Reshaping a nanobody against ribosome hibernation promoting factor

The surface this nanobody covers is mostly helix, a stretch where charged side chains mix with small polar and aromatic ones, with some loop residues nearby. It belongs to ribosome hibernation promoting factor from the FCB group of bacteria.

Target sequence: MNINITSRHFRADEALKSYAETKISRLGKFFDGVVNCDVIFSPDHSKSNGSHKLVEIKLAVYNKILTAQETTDDYFKGIDKAVDKLEMQLKKFKEKLHHE

Starting nanobody: DVQLVESGGGSVQAGGSLRLSCAASGKNFEILYMGWFRQAPGKEREGVAAGIPDDGSTYYADSVKGRFTVSLDNAENTVYLQMNSLKPEDTALYYCAARAALYTSSGRRKFLTYWGQGTQVTVSS

Co-folded model of the target and the binder:
């Protein structure tokens, strides 16, 4: 699985990138059809609540794109939540294909 | 506060093995992630392998898959890197990094990333 990480308006540190890679690598172990993953970290432009941190993750599985996004106060927490959503989507997708 | 101490570096010939360890020590903390990074002269630091205690997730860079194994001892807050079939291109300064939750005297949590000082690995041809 190829993992591409993009951060907007800031430079993500190596530990944040490695954390994302670690969590996403687990998704590839659930389903060997995962080909590519794009991760986007960006500030939320909400005016009234201070800065918010958006995590968006897109998985290419065969010819389909599964997506999840989470805005939280911590990019690490956003990764956890987005990956949990994608894991649920992958389990449902895998079950329909393979009747497991 | 949390301190990370790497050990196990050294010199070995190509095809050899080394085992690195990194122990986190301090008061009132919990490890959320531990990872290995390396930096060769004139290159940017790169991630090598990592583990997450909570769910057992692991990650390996493509260049080390099948040769390196990361493992965690959660009770000792220690991460290991078993490096087998070493190549000259594995020569680098190896760093441990950890993300930890720290608890204040009031019970509040603070999240910080810590880095070790590094341990040298040299693989001769």
């Amino acid at each position: 699985m190829n993992i591409n990480i993009t951060s907007r308006h800031f430079r993500a540190d190596e530990a944040l990138k490695s954390y994302a890679e670690t969590k996403i690598s687990r998704l590839g172990k659930f389903f060997d059809g995962v080909v590519n993953c794009d991760v986007i970290f960006s500030p939320d432009h909400s005016k009234s609540n201070g800065s918010h941190k958006l995590v968006e993750i897109k998985l290419a599985v065969y010819n389909k794109i599964l997506t999840a996004q989470e805005t939280t106060d911590d990019y690490f927490k956003g990764i956890d939540k987005a990956v949990d959503k994608l894991e649920m989507q992958l389990k449902k997708f895998k079950e329909k294909l393979h009747h497991e | 506060d949390v301190q990370l101490v790497e050990s196990g570096g050294g010199s070995v010939q190509a095809g050899g093995s080394l085992r690195l360890s990194c122990a986190a020590s301090g008061k009132n903390f919990e490890i959320l992630y531990m990872g290995w990074f390396r930096q060769a002269p004139g290159k940017e630091r790169e991630g090598v392998a990592a583990g997450i205690p909570d769910d057992g997730s692991t990650y390996y860079a493509d260049s080390v898959k099948g040769r390196f194994t990361v493992s965690l001892d959660n009770a000792e807050n220690t991460v290991y890197l078993q490096m087998n079939s070493l190549k000259p291109e594995d020569t680098a300064l190896y760093y441990c990094a950890a993300r930890a939750a720290l608890y204040t005297s009031s019970g509040r949590r603070k999240f910080l990333t810590y880095w070790g000082q590094g341990t040298q690995v040299t693989v001769s041809s």

Every structure here is computed, and every change in binding is a model's prediction about the interface, with nothing measured. Residues are numbered sequentially along each chain, without an antibody numbering scheme. Each variant is made from the working design, the best so far, and compared with it.

1. Is binding weaker or stronger with p.Ala50Ile? Much weaker, by prediction. The binder's Ala50, in CDR2, only grazes the target's Ser18 and Thr22, which might suggest a gap to fill. With isoleucine, however, the model finds no placement it trusts. The branched side chain may need more room than there is, so alanine stays.

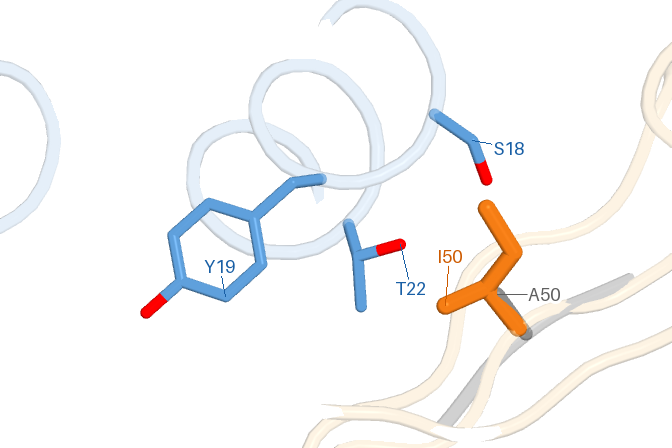
The change p.Ala50Ile, laid onto the earlier design's pose, with the old side chain gray, the new one orange and target Ser18, Tyr19 and Thr22 blue. Each close-up shows one of several predicted models, with close polar atoms joined by dashes; the text counts only contacts that most of the models share.

2. If p.Tyr59Phe were made, would binding suffer? No, it is expected to hold about steady. This CDR2 ring lies against the target's Glu21 and Thr22 with or without its hydroxyl, which suggests that the ring does the work. Elsewhere, the binder's Asp55 loses its salt bridge to target Arg26. With nothing gained, Tyr59 remains.

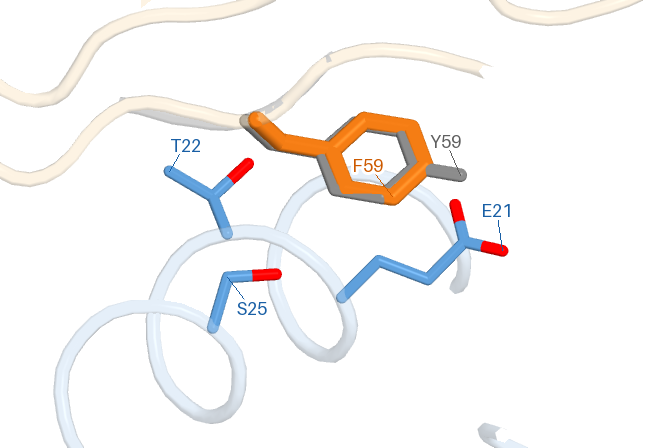
The change p.Tyr59Phe beside target Glu21, Thr22 and Ser25.

3. Would p.Arg99Tyr tighten or loosen the grip on the target? Neither, the prediction says. In CDR3, Arg99 forms a salt bridge with the target's Asp74 and leans on its Phe76. Tyrosine keeps the Phe76 contact and offers Asp74 a hydrogen bond instead. The trade looks even in this setting, and the working design keeps arginine.

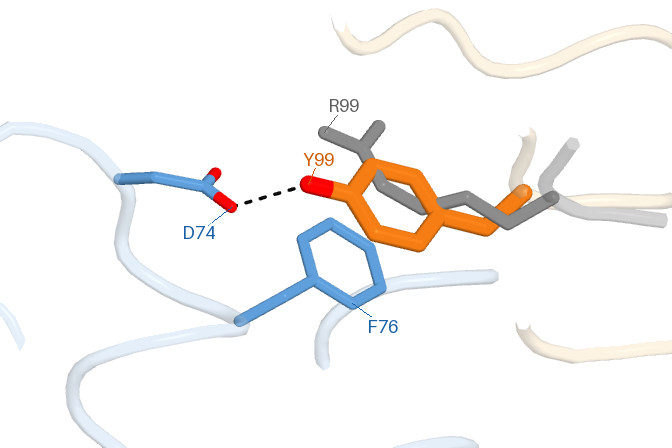
The change p.Arg99Tyr beside target Asp74 and Phe76.

4. Is p.Ser57Tyr good or bad for binding? Good, according to the model. Ser57 in CDR2 touches only the target's Thr22. Tyrosine extends across Thr22, Ser25, Arg26 and Lys29 and hydrogen-bonds to the backbone of Ser25. A broad ring suits the long hydrocarbon stems of arginine and lysine, which may explain the gain.

   The rest of the interface adjusts too. The binder's Phe37 gains contact with target Ala15, its Tyr59 reaches Ser25, and its Glu44 forms a salt bridge with Arg11. Meanwhile its Ile52 leaves target Tyr19 and Lys23, and its Asp55 gives up a salt bridge to Lys23. This variant becomes the working design.

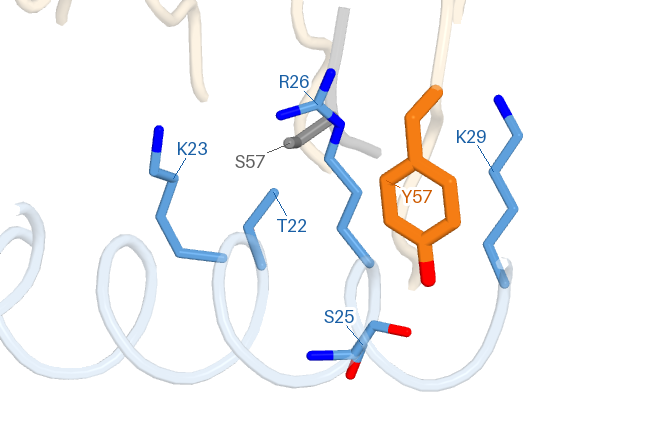
The change p.Ser57Tyr beside target Thr22, Lys23, Ser25, Arg26 and Lys29.

5. Does the p.Tyr33Thr variant retain less affinity than the working design? Yes, far less is predicted. The binder's Tyr33, in CDR1, hydrogen-bonds to target Ser18 and rests against Tyr19 and Thr22. Threonine also carries a hydroxyl, but holds it close to the backbone, probably too far back to do the same job. No reliable complex emerges, and Tyr33 stays.

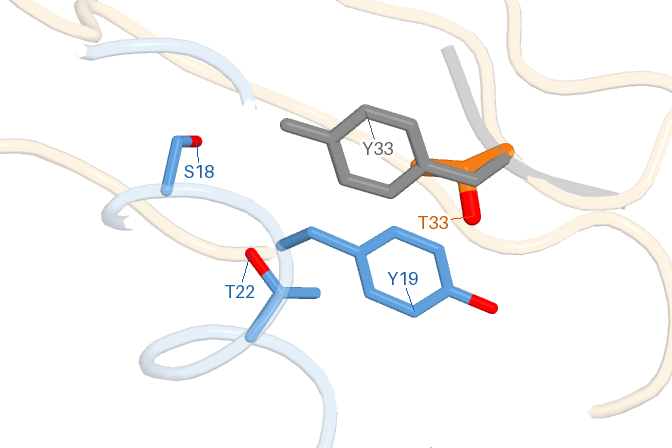
The change p.Tyr33Thr, laid onto the earlier design's pose, beside target Ser18, Tyr19 and Thr22.

6. Weaker or stronger, then, with p.Tyr33Val? Weaker, in the prediction. Valine still touches the target's Tyr19, but loses the Ser18 hydrogen bond and the Thr22 contact. The binder's Tyr57 also slips off Thr22, although its Tyr59 gains a hydrogen bond to Glu21. A small nonpolar group seems to replace only part of what tyrosine provides, and the change is dropped.

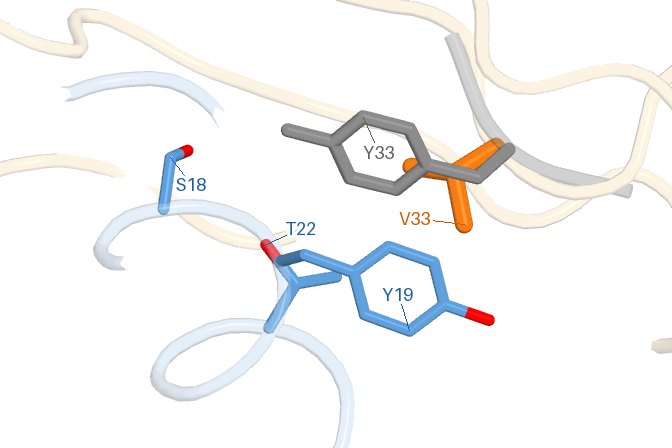
The change p.Tyr33Val beside target Ser18, Tyr19 and Thr22.

7. Would binding suffer if p.Tyr33Ser were made? Yes, it is expected to suffer badly. Serine removes the ring that meets target Tyr19 and Thr22, and the model cannot settle on a bound arrangement. As with threonine, a hydroxyl on a short side chain appears to be no substitute for one at the tip of a ring. The working design is unchanged.

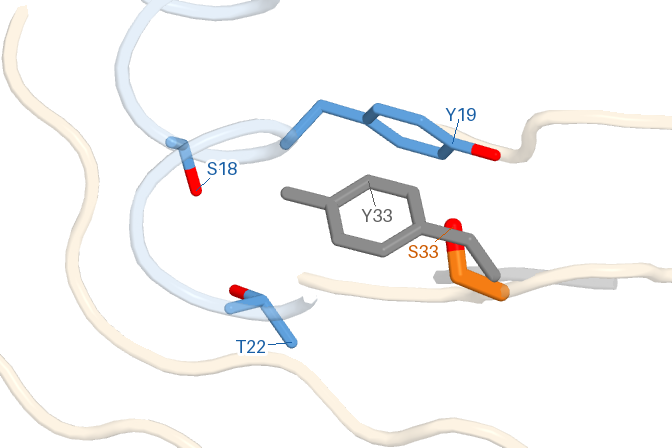
The change p.Tyr33Ser, laid onto the earlier design's pose, beside target Ser18, Tyr19 and Thr22.

8. Does p.Asp55Ser tighten the grip or loosen it? It loosens the modelled grip greatly. The binder's Asp55, in CDR2, makes a salt bridge with target Arg26. Serine is polar but uncharged, so it cannot supply that pairing, and the binder's position becomes uncertain. The missing charge is a plausible contributor, and aspartate is kept.

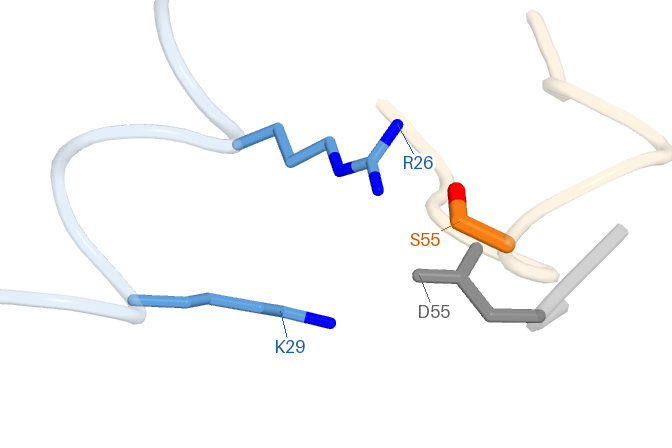
The change p.Asp55Ser beside target Arg26 and Lys29.

9. And p.Asp55Glu, good or bad for binding? Very bad, by prediction. Glutamate preserves the negative charge that faces target Arg26 and adds just one methylene, yet it yields no dependable complex. Charge alone is apparently insufficient. Aspartate's shorter reach, or its effect on the loop's shape, may matter as well, and it stays.

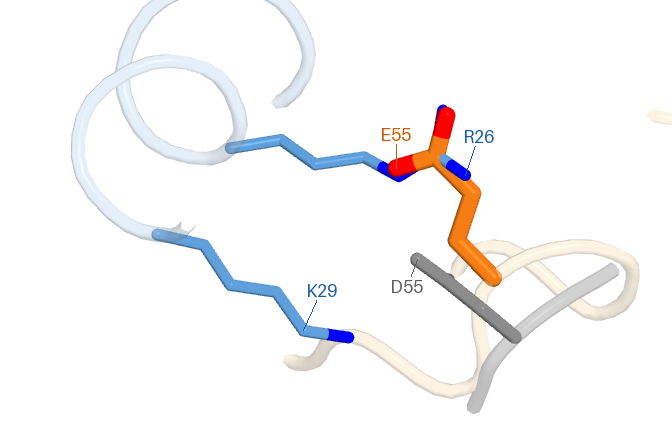
The change p.Asp55Glu, laid onto the earlier design's pose, beside target Arg26 and Lys29.

10. Does the p.Arg99Asn variant hold less affinity than the working design? Yes, much less, the model predicts. By now the binder's Arg99 lies against target Tyr19 as well as Phe76, while still pairing with Asp74. Asparagine is probably too short to span these partners, and it offers the rings little surface. The variant has no convincing bound position and is set aside.

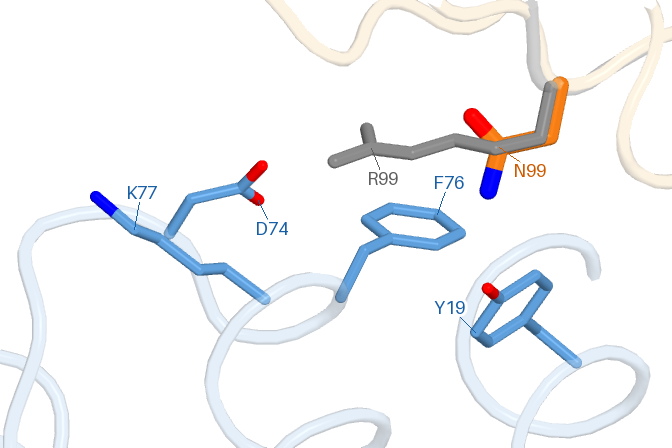
The change p.Arg99Asn, laid onto the earlier design's pose, beside target Tyr19, Asp74, Phe76 and Lys77.

11. Is the binder weaker or stronger with p.Arg99Tyr, now that it carries Tyr57? Much stronger, as computed. Tyrosine takes over arginine's contacts with target Tyr19 and Phe76 and replaces the Asp74 salt bridge with a hydrogen bond. The binder's Asp55 also settles against Arg26.

    In variant 3 this same change touched Phe76 but not Tyr19. Here the ring meets both aromatic neighbours, which may be why it now pays. A change that is neutral in one setting can thus deserve another look once the interface has shifted. Tyr99 joins the working design.

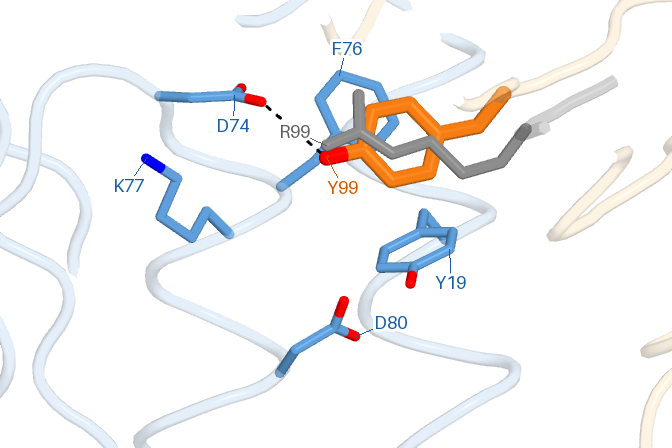
The change p.Arg99Tyr beside target Tyr19, Asp74, Phe76, Lys77 and Asp80.

12. If p.Tyr57Asn were made, would binding suffer? Yes, the predicted loss is large. Asparagine hydrogen-bonds to the target's Ser25, Lys29 and Thr22 backbone, and still touches Arg26. But the ring's broad cover from Thr22 to Lys29 is gone, along with its bond to the Ser25 backbone. The binder's Ile52 regains target Tyr19, while its Asp55 sits less snugly against Arg26 and its Trp115 leaves Ala15. Exposed hydrogen bonds compete with water and may be poor compensation for buried surface. Tyr57 stays.

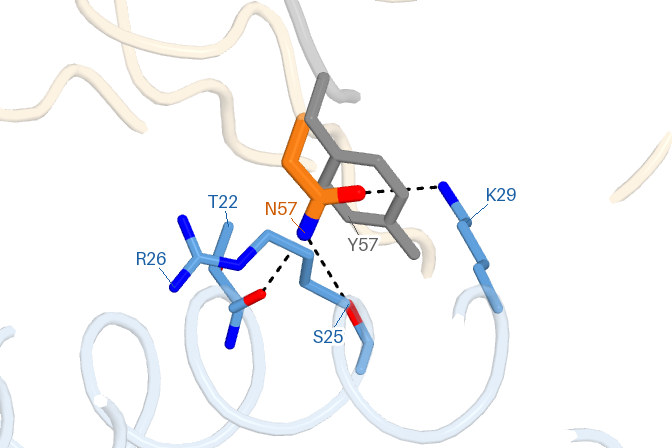
The change p.Tyr57Asn beside target Thr22, Ser25, Arg26 and Lys29.

13. Would p.Asp55Gly tighten or loosen the hold? Loosen it sharply, by prediction. The binder's Asp55 now both nestles against target Arg26 and pairs with its charge. Glycine has no side chain for either role and may also make the loop more flexible. The model cannot place this variant with any assurance, so it is not carried forward.

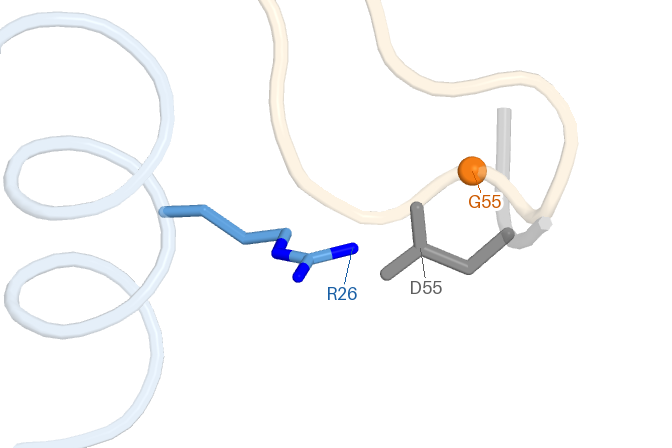
The change p.Asp55Gly, laid onto the earlier design's pose, beside target Arg26.

14. Is p.Tyr33Met good or bad for binding? Very bad, in the model's estimate. Methionine is long enough to touch target Tyr19 and Thr22, but it loses both the contact and the hydrogen bond with Ser18. The binder's Asp55 also eases away from Arg26. Tyrosine seems to matter for its combination of a rigid ring and a far-reaching hydroxyl, and it remains. The contacts do not explain why the drop is steeper than valine's was in the earlier design.

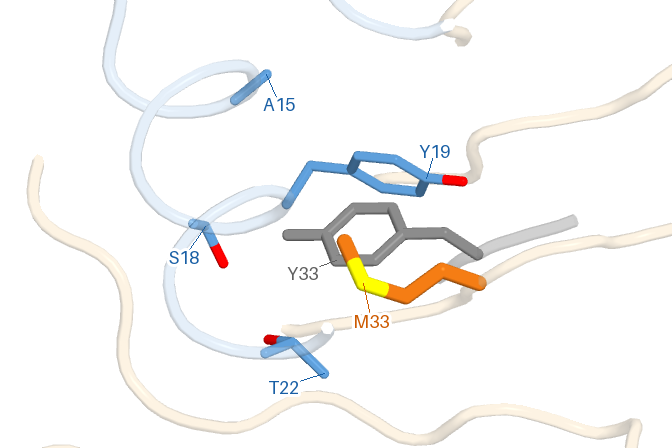
The change p.Tyr33Met beside target Ala15, Ser18, Tyr19 and Thr22.

15. Does the p.Ile52Leu variant retain less affinity than the working design? No, it is predicted to hold more. The binder's Ile52, in CDR2, touches only target Thr22, whereas leucine also reaches Lys23 and Arg26. The two side chains are the same size, but leucine branches farther from the backbone, which probably brings its methyl groups up to the stems of those basic residues. Leu52 enters the working design.

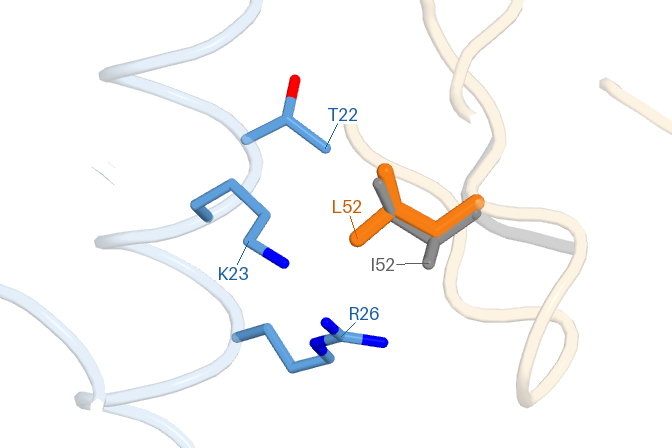
The change p.Ile52Leu beside target Thr22, Lys23 and Arg26.

16. Is binding weaker or stronger with p.Asp55Tyr? Weaker, the prediction says. Tyrosine still lies against target Arg26 but cannot form aspartate's salt bridge. The binder's Tyr57 gains a hydrogen bond to the Arg26 backbone, while its Leu52 loses contact with that arginine and its Asp54 loses a salt bridge to it. The ring seems to preserve some contact at the cost of the neighbouring interactions, so Asp55 stays.

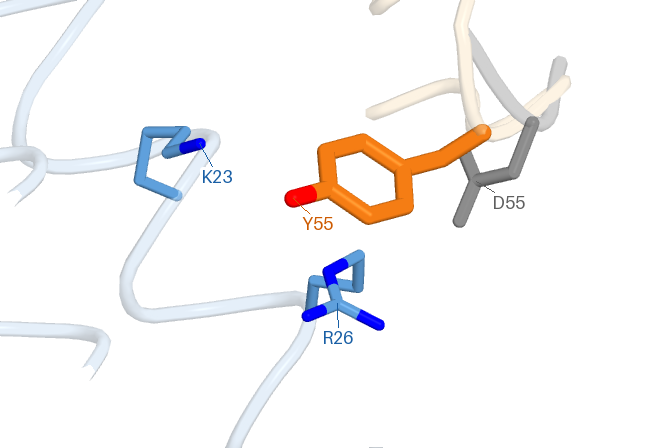
The change p.Asp55Tyr beside target Lys23 and Arg26.

The best design overall is variant 15, carrying p.Ile52Leu + p.Ser57Tyr + p.Arg99Tyr. It is predicted to bind far better than the starting nanobody, and the model is confident of its interface.

Final sequence: DVQLVESGGGSVQAGGSLRLSCAASGKNFEILYMGWFRQAPGKEREGVAAGLPDDGYTYYADSVKGRFTVSLDNAENTVYLQMNSLKPEDTALYYCAAYAALYTSSGRRKFLTYWGQGTQVTVSS

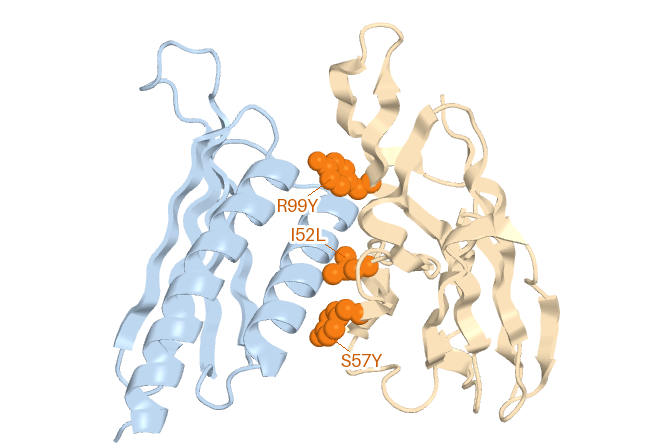
The whole final complex, with the target pale blue, the binder pale orange and the side chains that differ from the start as orange spheres.

So what does this target want from a binder? The predictions favor tyrosines that combine broad contact with a hydrogen bond: binder position 33 against target Ser18 and Tyr19, position 57 along the helix from Thr22 to Lys29, and, with Tyr57 in place, position 99 against Tyr19, Phe76 and Asp74. Around the target's Arg26 they favor leucine at 52 and specifically aspartate at 55, with the binder's Asp54 adding a salt bridge. Position 50 does better with alanine than isoleucine, while either tyrosine or phenylalanine serves at 59. The framework residues Phe37, Glu44, Arg45 and Trp115 together cover the target's Arg11, Glu14, Ala15 and Ser18, though none was varied.

The predictions argue against bulk at 50, short or flexible replacements at 33, asparagine at 57 or 99, and swapping out Asp55, even for another acid.